Tuning a nanobody against a Bacillaceae ABM domain-containing protein

A positively charged arginine stands out from a helix of the target, an ABM domain-containing protein from Bacillaceae, in a site made of helices and neighbouring strands. The binder is a nanobody that meets this surface with its loops CDR1, CDR2 and CDR3. Every structure and binding outcome described here is computed, not measured.

Target sequence: MIRVVAKGRLKPGVRVEDYVILAKELVAETRKEKGCLSYALHEEINDPAILTMIEEWVNEEALEQHNQSVHVLKIVPELRKLRESIEVNIYREVN

Starting nanobody: EVQLVESGGGLVQPGGSLRLSCAASGFTLSLLNMSWVRQAPGKGLEWIGTILLYGDIEYNPSLKSLVTISRDNSKNTLYLQMNSLRAEDTATYYCAATNTDRGVSDVSNLDYWGQGTTVTVSS

Computed backbone of the complex, before any changes:
């Protein structure tokens, strides 16, 4: 199992609701993937311009398949237009 | 022990073509943003292009028509295809990686670097 934290920062002047509409479509499609254990958009409590996808996947192969999916290839470019940046960190639990 | 190892460099004639490889070990390269960068003798670092983890590719506009970046996830390998090589393309070529798309053309943001492979374009 792996966890992903994809921390996005919106461009100045971008409406949060415009980003959320696109991101929720991505969430809905991603949750249908067999290897997706959890996939949910989060907002930073102190900074409304920071929107973060917090994800759990059965393994790295499932995440690679997700990154090549029709819904990612369709929606992520549109999200990228609204973001100043995204930082993606991928974690394995330390036992 | 993330490692990036470039290969495929060597001597090539002007007008020739060359494909460079960057083999990744200790991590899955499709889960990072992957860049090619070069340094000509006596010059600074020049960004060539970046393949983003979601598949989009960005190129240095001055090199866009001469190069193609690709990856083969099954081999955990990044490629740089170079065509119509000229003497000014003589350089050490590096692959590099980062987890952010902020300023992909700014080589100072790249966290992991290979040791480079040298390409010499000479008759």
């Amino acid at each position: 199992m792996i966890r992903v934290v994809a921390k996005g920062r919106l461009k100045p002047g971008v409406r949060v609701e415009d980003y959320v509409i696109l991101a929720k479509e991505l969430v809905a499609e991603t949750r249908k993937e067999k290897g997706c254990l959890s996939y949910a958009l989060h907002e930073e409590i102190n900074d409304p311009a920071i929107l973060t996808m917090i994800e759990e996947w059965v393994n790295e192969e499932a995440l690679e398949q997700h990154n090549q999916s029709v819904h990612v290839l369709k929606i992520v470019p549109e999200l990228r237009k609204l973001r100043e940046s995204i930082e993606v960190n991928i974690y394995r639990e330390v036992n | 022990e993330v490692q990036l190892v470039e290969s495929g460099g060597g001597l090539v004639q002007p007008g020739g073509s060359l494909r460079l490889s960057c083999a990744a070990s200790g991590f899955t390269l499709s889960l990072l943003n992957m860049s090619w960068v070069r340094q000509a003798p006596g010059k600074g670092l020049e960004w060539i292009g970046t393949i983003l983890l979601y598949g989009d590719i960005e190129y240095n506009p001055s090199l866009k028509s001469l190069v193609t970046i690709s990856r083969d996830n099954s081999k955990n390998t990044l490629y740089l295809q170079m065509n119509s090589l000229r003497a000014e393309d003589t350089a050490t070529y590096y692959c590099a990686a980062t987890n952010t798309d902020r300023g992909v053309s700014d080589v100072s943001n790249l966290d992991y670097w290979g040791q480079g492979t040298t390409v010499t374009v000479s008759s």

Residues are numbered sequentially along each chain, not by an antibody scheme, and the target's arginine is R80. Each candidate is compared with the parent sequence, meaning the best design so far. Mutations are always in the binder.

1. What does E58K do in CDR2? Result: the modelled interaction gets weaker, and the parent sequence stays. The original glutamate forms a salt bridge with target R80. The lysine candidate cannot be placed reliably, but it probably exchanges that attraction for repulsion between positive charges.

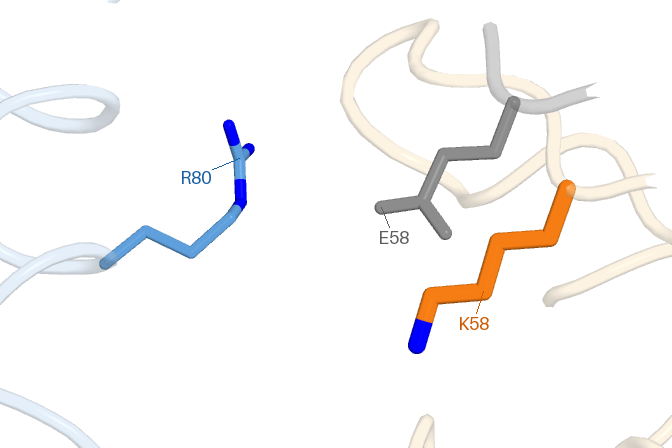
E58K is shown beside target R80, with the old side chain in gray, the new one in orange and the target in blue. Throughout, dashed lines are the polar contacts of just the one model drawn; some don't hold up in repeat predictions, and the text doesn't count them.

2. How does R102H fare in CDR3? Result: the modelled interaction is about the same, so the mutation is not kept. The arginine rests against target S85, close to the like charge of target R9. Histidine keeps the S85 contact and avoids that charge pairing, with no evident benefit.

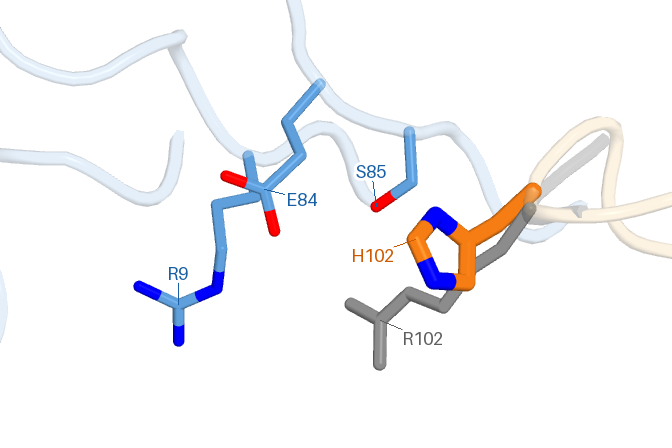
R102H is shown with target R9, E84 and S85.

3. What follows from T100R, also in CDR3? Result: the modelled interaction becomes much weaker, and threonine stays. It hydrogen-bonds to the backbone of target I86, in a strand. The candidate's binding position is uncertain, but a long, charged arginine is probably a poor substitute for a short polar side chain so near the target backbone.

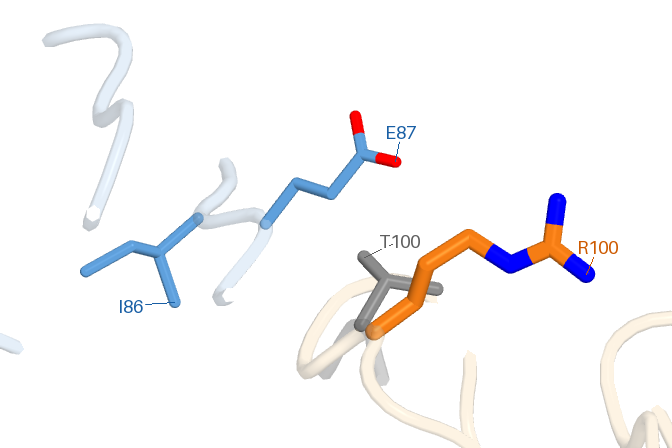
T100R is shown with target I86 and E87.

4. Does L31W in CDR1 make a difference? Result: the modelled interaction holds level, and leucine is retained. Tryptophan lies against the same target residues as leucine: E60, L63 and I90. Elsewhere, binder N73 gains a hydrogen bond to target E64 while binder T28 loses its bond to target E60. The patch appears to have room for a large ring.

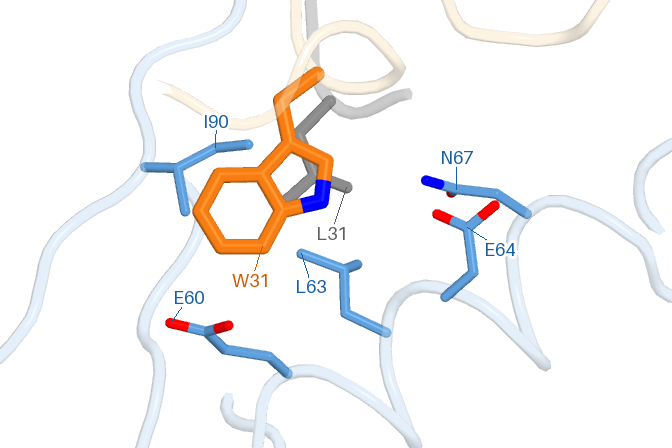
L31W is shown among target E60, L63, E64, N67 and I90.

5. What about L31D at the same position? Result: a much weaker modelled interaction rules it out. No dependable arrangement emerges for this candidate. Aspartate presumably gives up leucine's nonpolar contact with target L63 and I90 while bringing a negative charge near target E60 and E64.

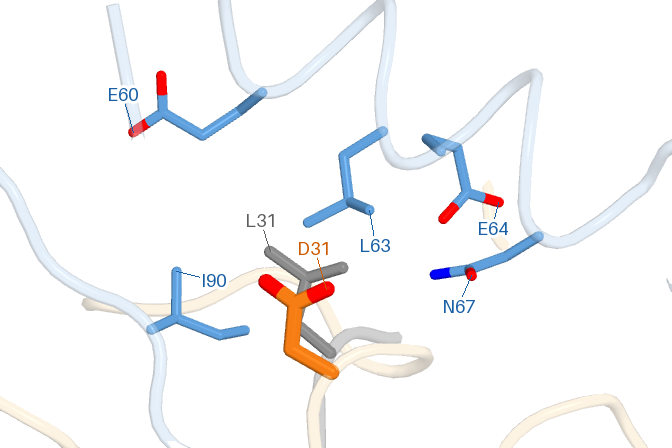
L31D is shown among target E60, L63, E64, N67 and I90.

6. How does the CDR3 pair R102D/L110M compare? Result: the modelled interaction weakens, and neither mutation is kept. In the parent sequence, binder R102 touches target S85, while binder L110 has no lasting target contact. The new contacts are too uncertain to explain the loss, and neither mutation can be blamed alone.

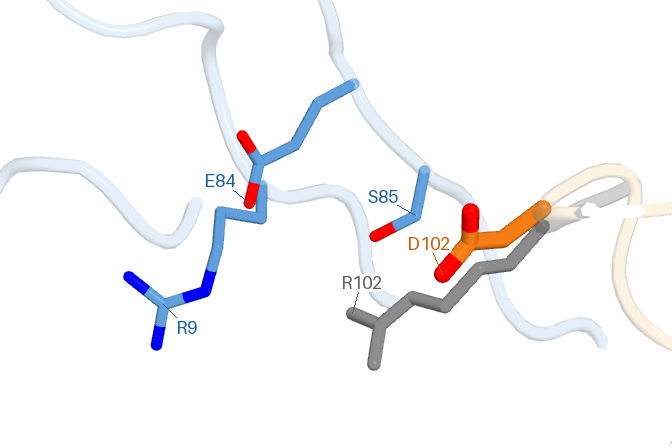
R102D is shown with target R9, E84 and S85.

7. What happens with Y54Q in CDR2? Result: the modelled interaction gets weaker, so tyrosine remains. It sits against target N67, V72 and V76 on the helical part of the site. Glutamine's placement is unresolved, but a flexible amide probably covers the valines less well than a broad aromatic ring.

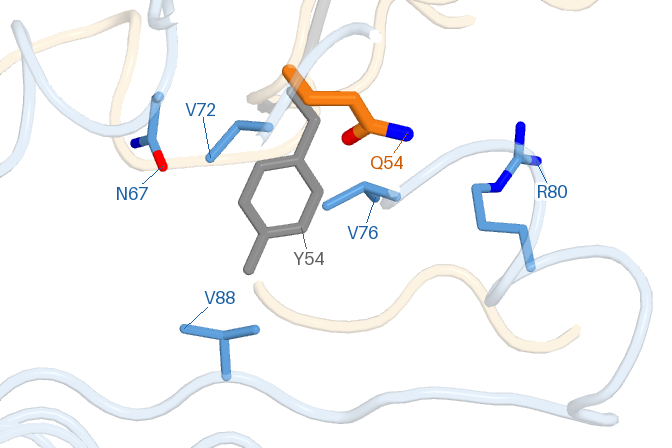
Y54Q is shown with target N67, V72, V76, R80 and V88.

8. What is the effect of L32A in CDR1? Result: there is little change in the modelled interaction, and the parent sequence stands. Neither leucine nor alanine touches the target consistently, which may explain the tolerance. Binder L31 gains contact with target E64, and the side chain of binder N99 loses its hydrogen bond to the backbone of target V88.

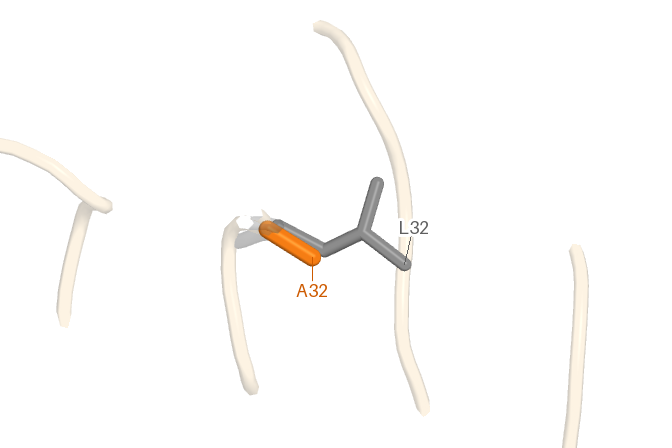
L32A is shown with no target residue near enough to draw.

9. Where does L31H leave the design? Result: the modelled interaction is roughly unchanged, and histidine is not adopted. It keeps leucine's contact with target I90 but loses those with E60 and L63. Binder N73 gains a hydrogen bond to target E64, and binder N99 trades its side-chain bond to the target V88 backbone for a bond to target E87. These shifts may offset each other.

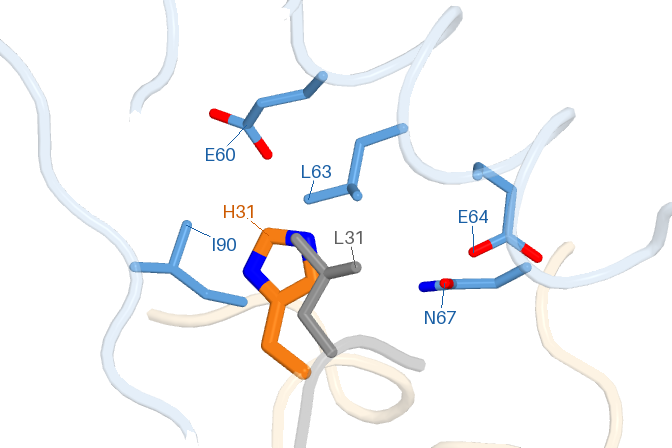
L31H is shown among target E60, L63, E64, N67 and I90.

10. And how does L31F fare? Result: the modelled interaction gets stronger, and this candidate becomes the parent sequence. Phenylalanine keeps the contacts with target E60, L63 and I90 and also reaches E64, although binder S30 loses its hydrogen bond to that glutamate. Since tryptophan and histidine bring no gain, the likely advantage is a nonpolar ring of this particular size.

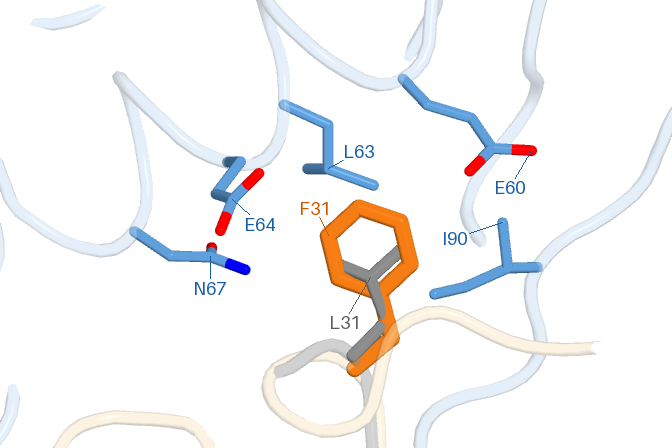
L31F is shown among target E60, L63, E64, N67 and I90.

11. What does D101R do in CDR3? Result: the modelled interaction is far weaker, and aspartate stays. It forms a salt bridge with target R80, touches target S85, and hydrogen-bonds to the backbone of target I86 through both its own backbone and its side chain. The arginine candidate has no trustworthy placement, but it would be expected to repel R80 and may disturb the pairing with the strand.

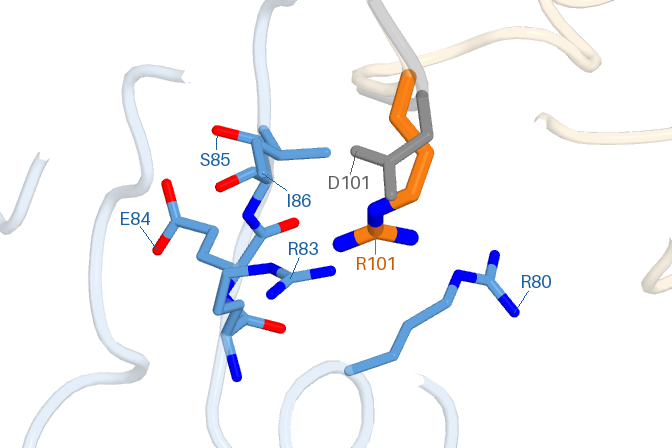
D101R is laid onto the earlier design's pose, with target R80, R83, E84, S85 and I86.

12. How does the design respond to L52Y in CDR2? Result: the modelled interaction weakens, so leucine is kept. Both side chains lean against target R80, and in the candidate binder D101 gains packing against target I86. These contacts do not explain the loss.

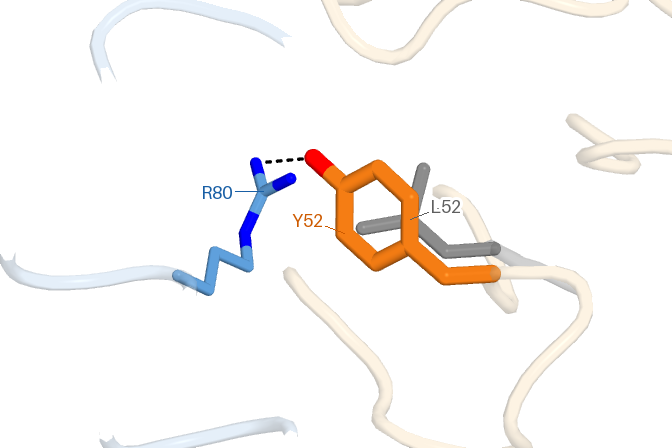
L52Y is shown beside target R80.

13. What comes of E58Y/R102T, spanning CDR2 and CDR3? Result: the modelled interaction gets much weaker, and both mutations are dropped. Tyrosine only grazes target R80, where glutamate makes a salt bridge, and threonine keeps little of arginine's contact with target S85. Binder D101 also loses its salt bridge to R80, though it gains packing against target I86. Lost charge pairing is a plausible cause, but the mutations' effects cannot be separated.

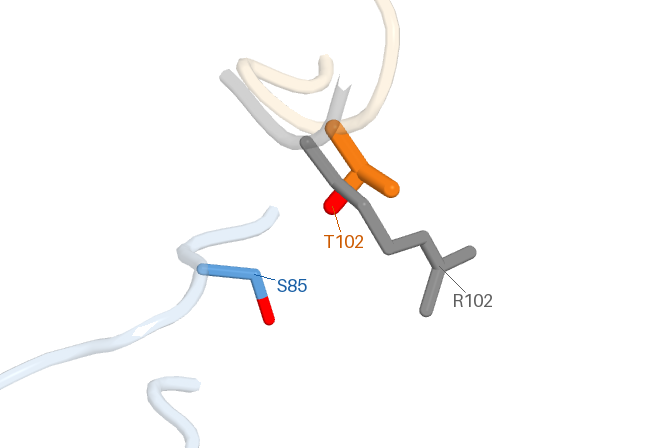
R102T is shown beside target S85.

14. Does D56E in CDR2 change anything? Result: the modelled interaction strengthens, and the mutation joins L31F in the parent sequence. Aspartate hardly reaches target P77 and R80, whereas glutamate rests against P77 and forms a salt bridge with R80. Its extra methylene group seems to bring the same charge within range. The hydrogen bond from binder S30 to target E64 also returns.

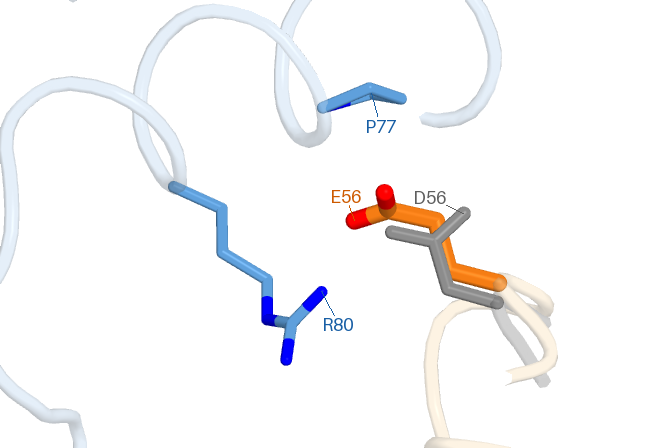
D56E is shown with target P77 and R80.

15. What if that position then takes E56S? Result: the modelled interaction becomes weaker, and glutamate stays. Serine makes no persistent target contact, so the packing against target P77 and the salt bridge with target R80 both disappear. This supports the inference that the position benefits from an acid with enough reach.

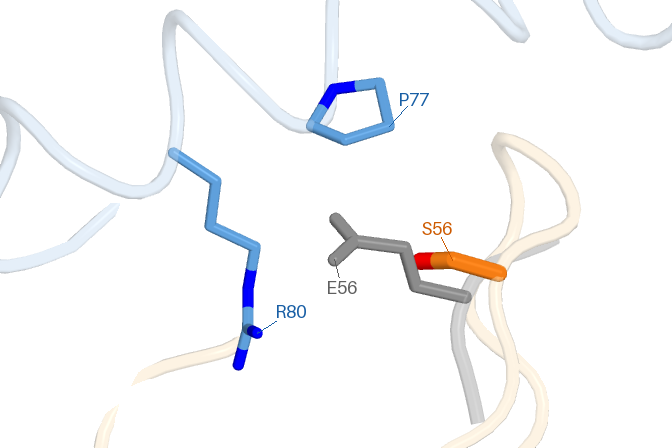
E56S is shown with target P77 and R80.

16. How does N99P play out in CDR3? Result: a weaker modelled interaction leaves the parent sequence in place. Proline preserves the backbone hydrogen bond with target V88 and touches target E87, but lacks asparagine's side-chain bonds to target N89 and the V88 backbone. Binder S30 also loses its bond to target E64. The new packing probably fails to repay these losses.

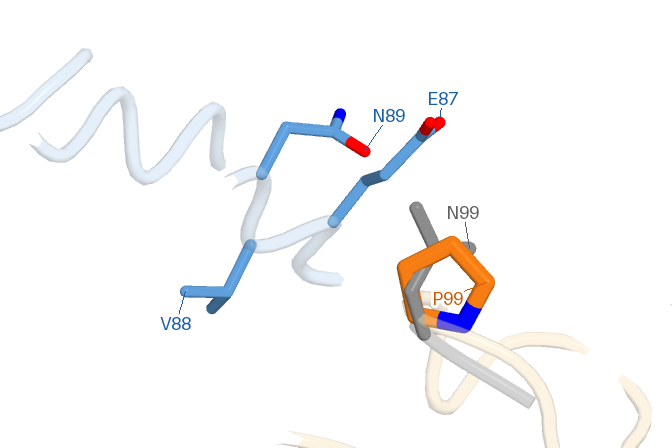
N99P is shown with target E87, V88 and N89.

17. What does E58D/G103N bring to CDR2 and CDR3? Result: the modelled interaction gets stronger, and both mutations are carried forward. Aspartate keeps glutamate's salt bridge with target R80, while binder position 103 has no stable target contact before or after. Binder R102 loses a salt bridge that it makes with target E84 in the parent sequence. The contacts do not account for the gain, and neither mutation can be credited alone.

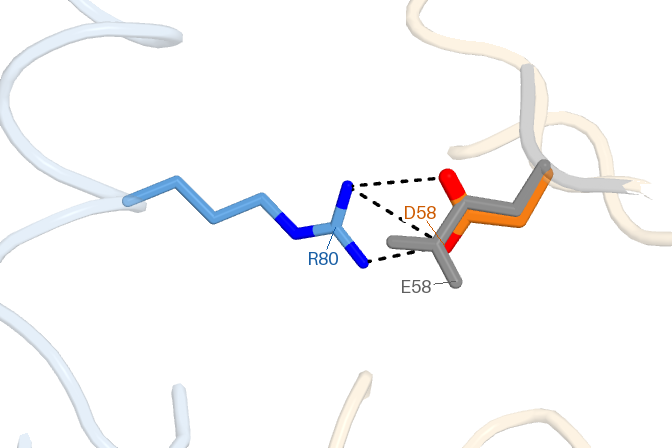
E58D is shown beside target R80.

The best design overall carries L31F/D56E/E58D/G103N. Its modelled interaction is much stronger than that of the starting nanobody, and its interface is predicted with confidence.

Final nanobody: EVQLVESGGGLVQPGGSLRLSCAASGFTLSFLNMSWVRQAPGKGLEWIGTILLYGEIDYNPSLKSLVTISRDNSKNTLYLQMNSLRAEDTATYYCAATNTDRNVSDVSNLDYWGQGTTVTVSS

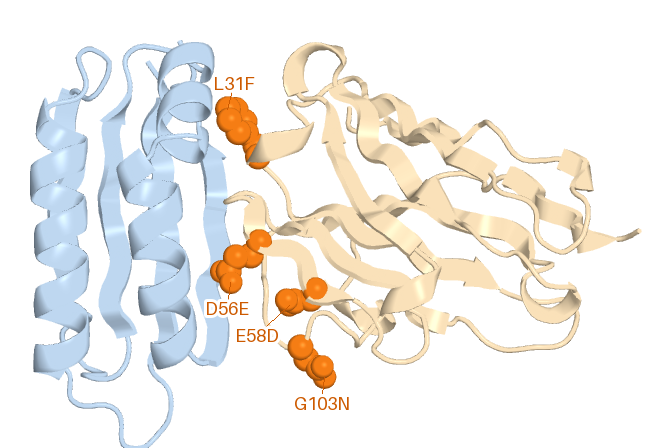
The final complex is shown with the target in pale blue, the binder in pale orange and the side chains that differ from the start as orange spheres.

What does this target want from a binder? The predictions favor acidic side chains around target R80: glutamate at binder position 56, an acid at 58 and aspartate at 101, with leucine preferred to tyrosine at 52. At binder position 31 they favor phenylalanine against target L63 and I90, while tolerating leucine, tryptophan and histidine. At binder position 54 they favor tyrosine over glutamine for covering target V72 and V76. Along the target strand from I86 to N89, they favor the short, hydrogen-bonding side chains of binder N99, T100 and D101.

The binder changes predicted to weaken the interaction, and so the ones to avoid, are positive charge at 58, 100 or 101, aspartate at 31, a short side chain at 56, loss of the ring at 54 and proline at 99.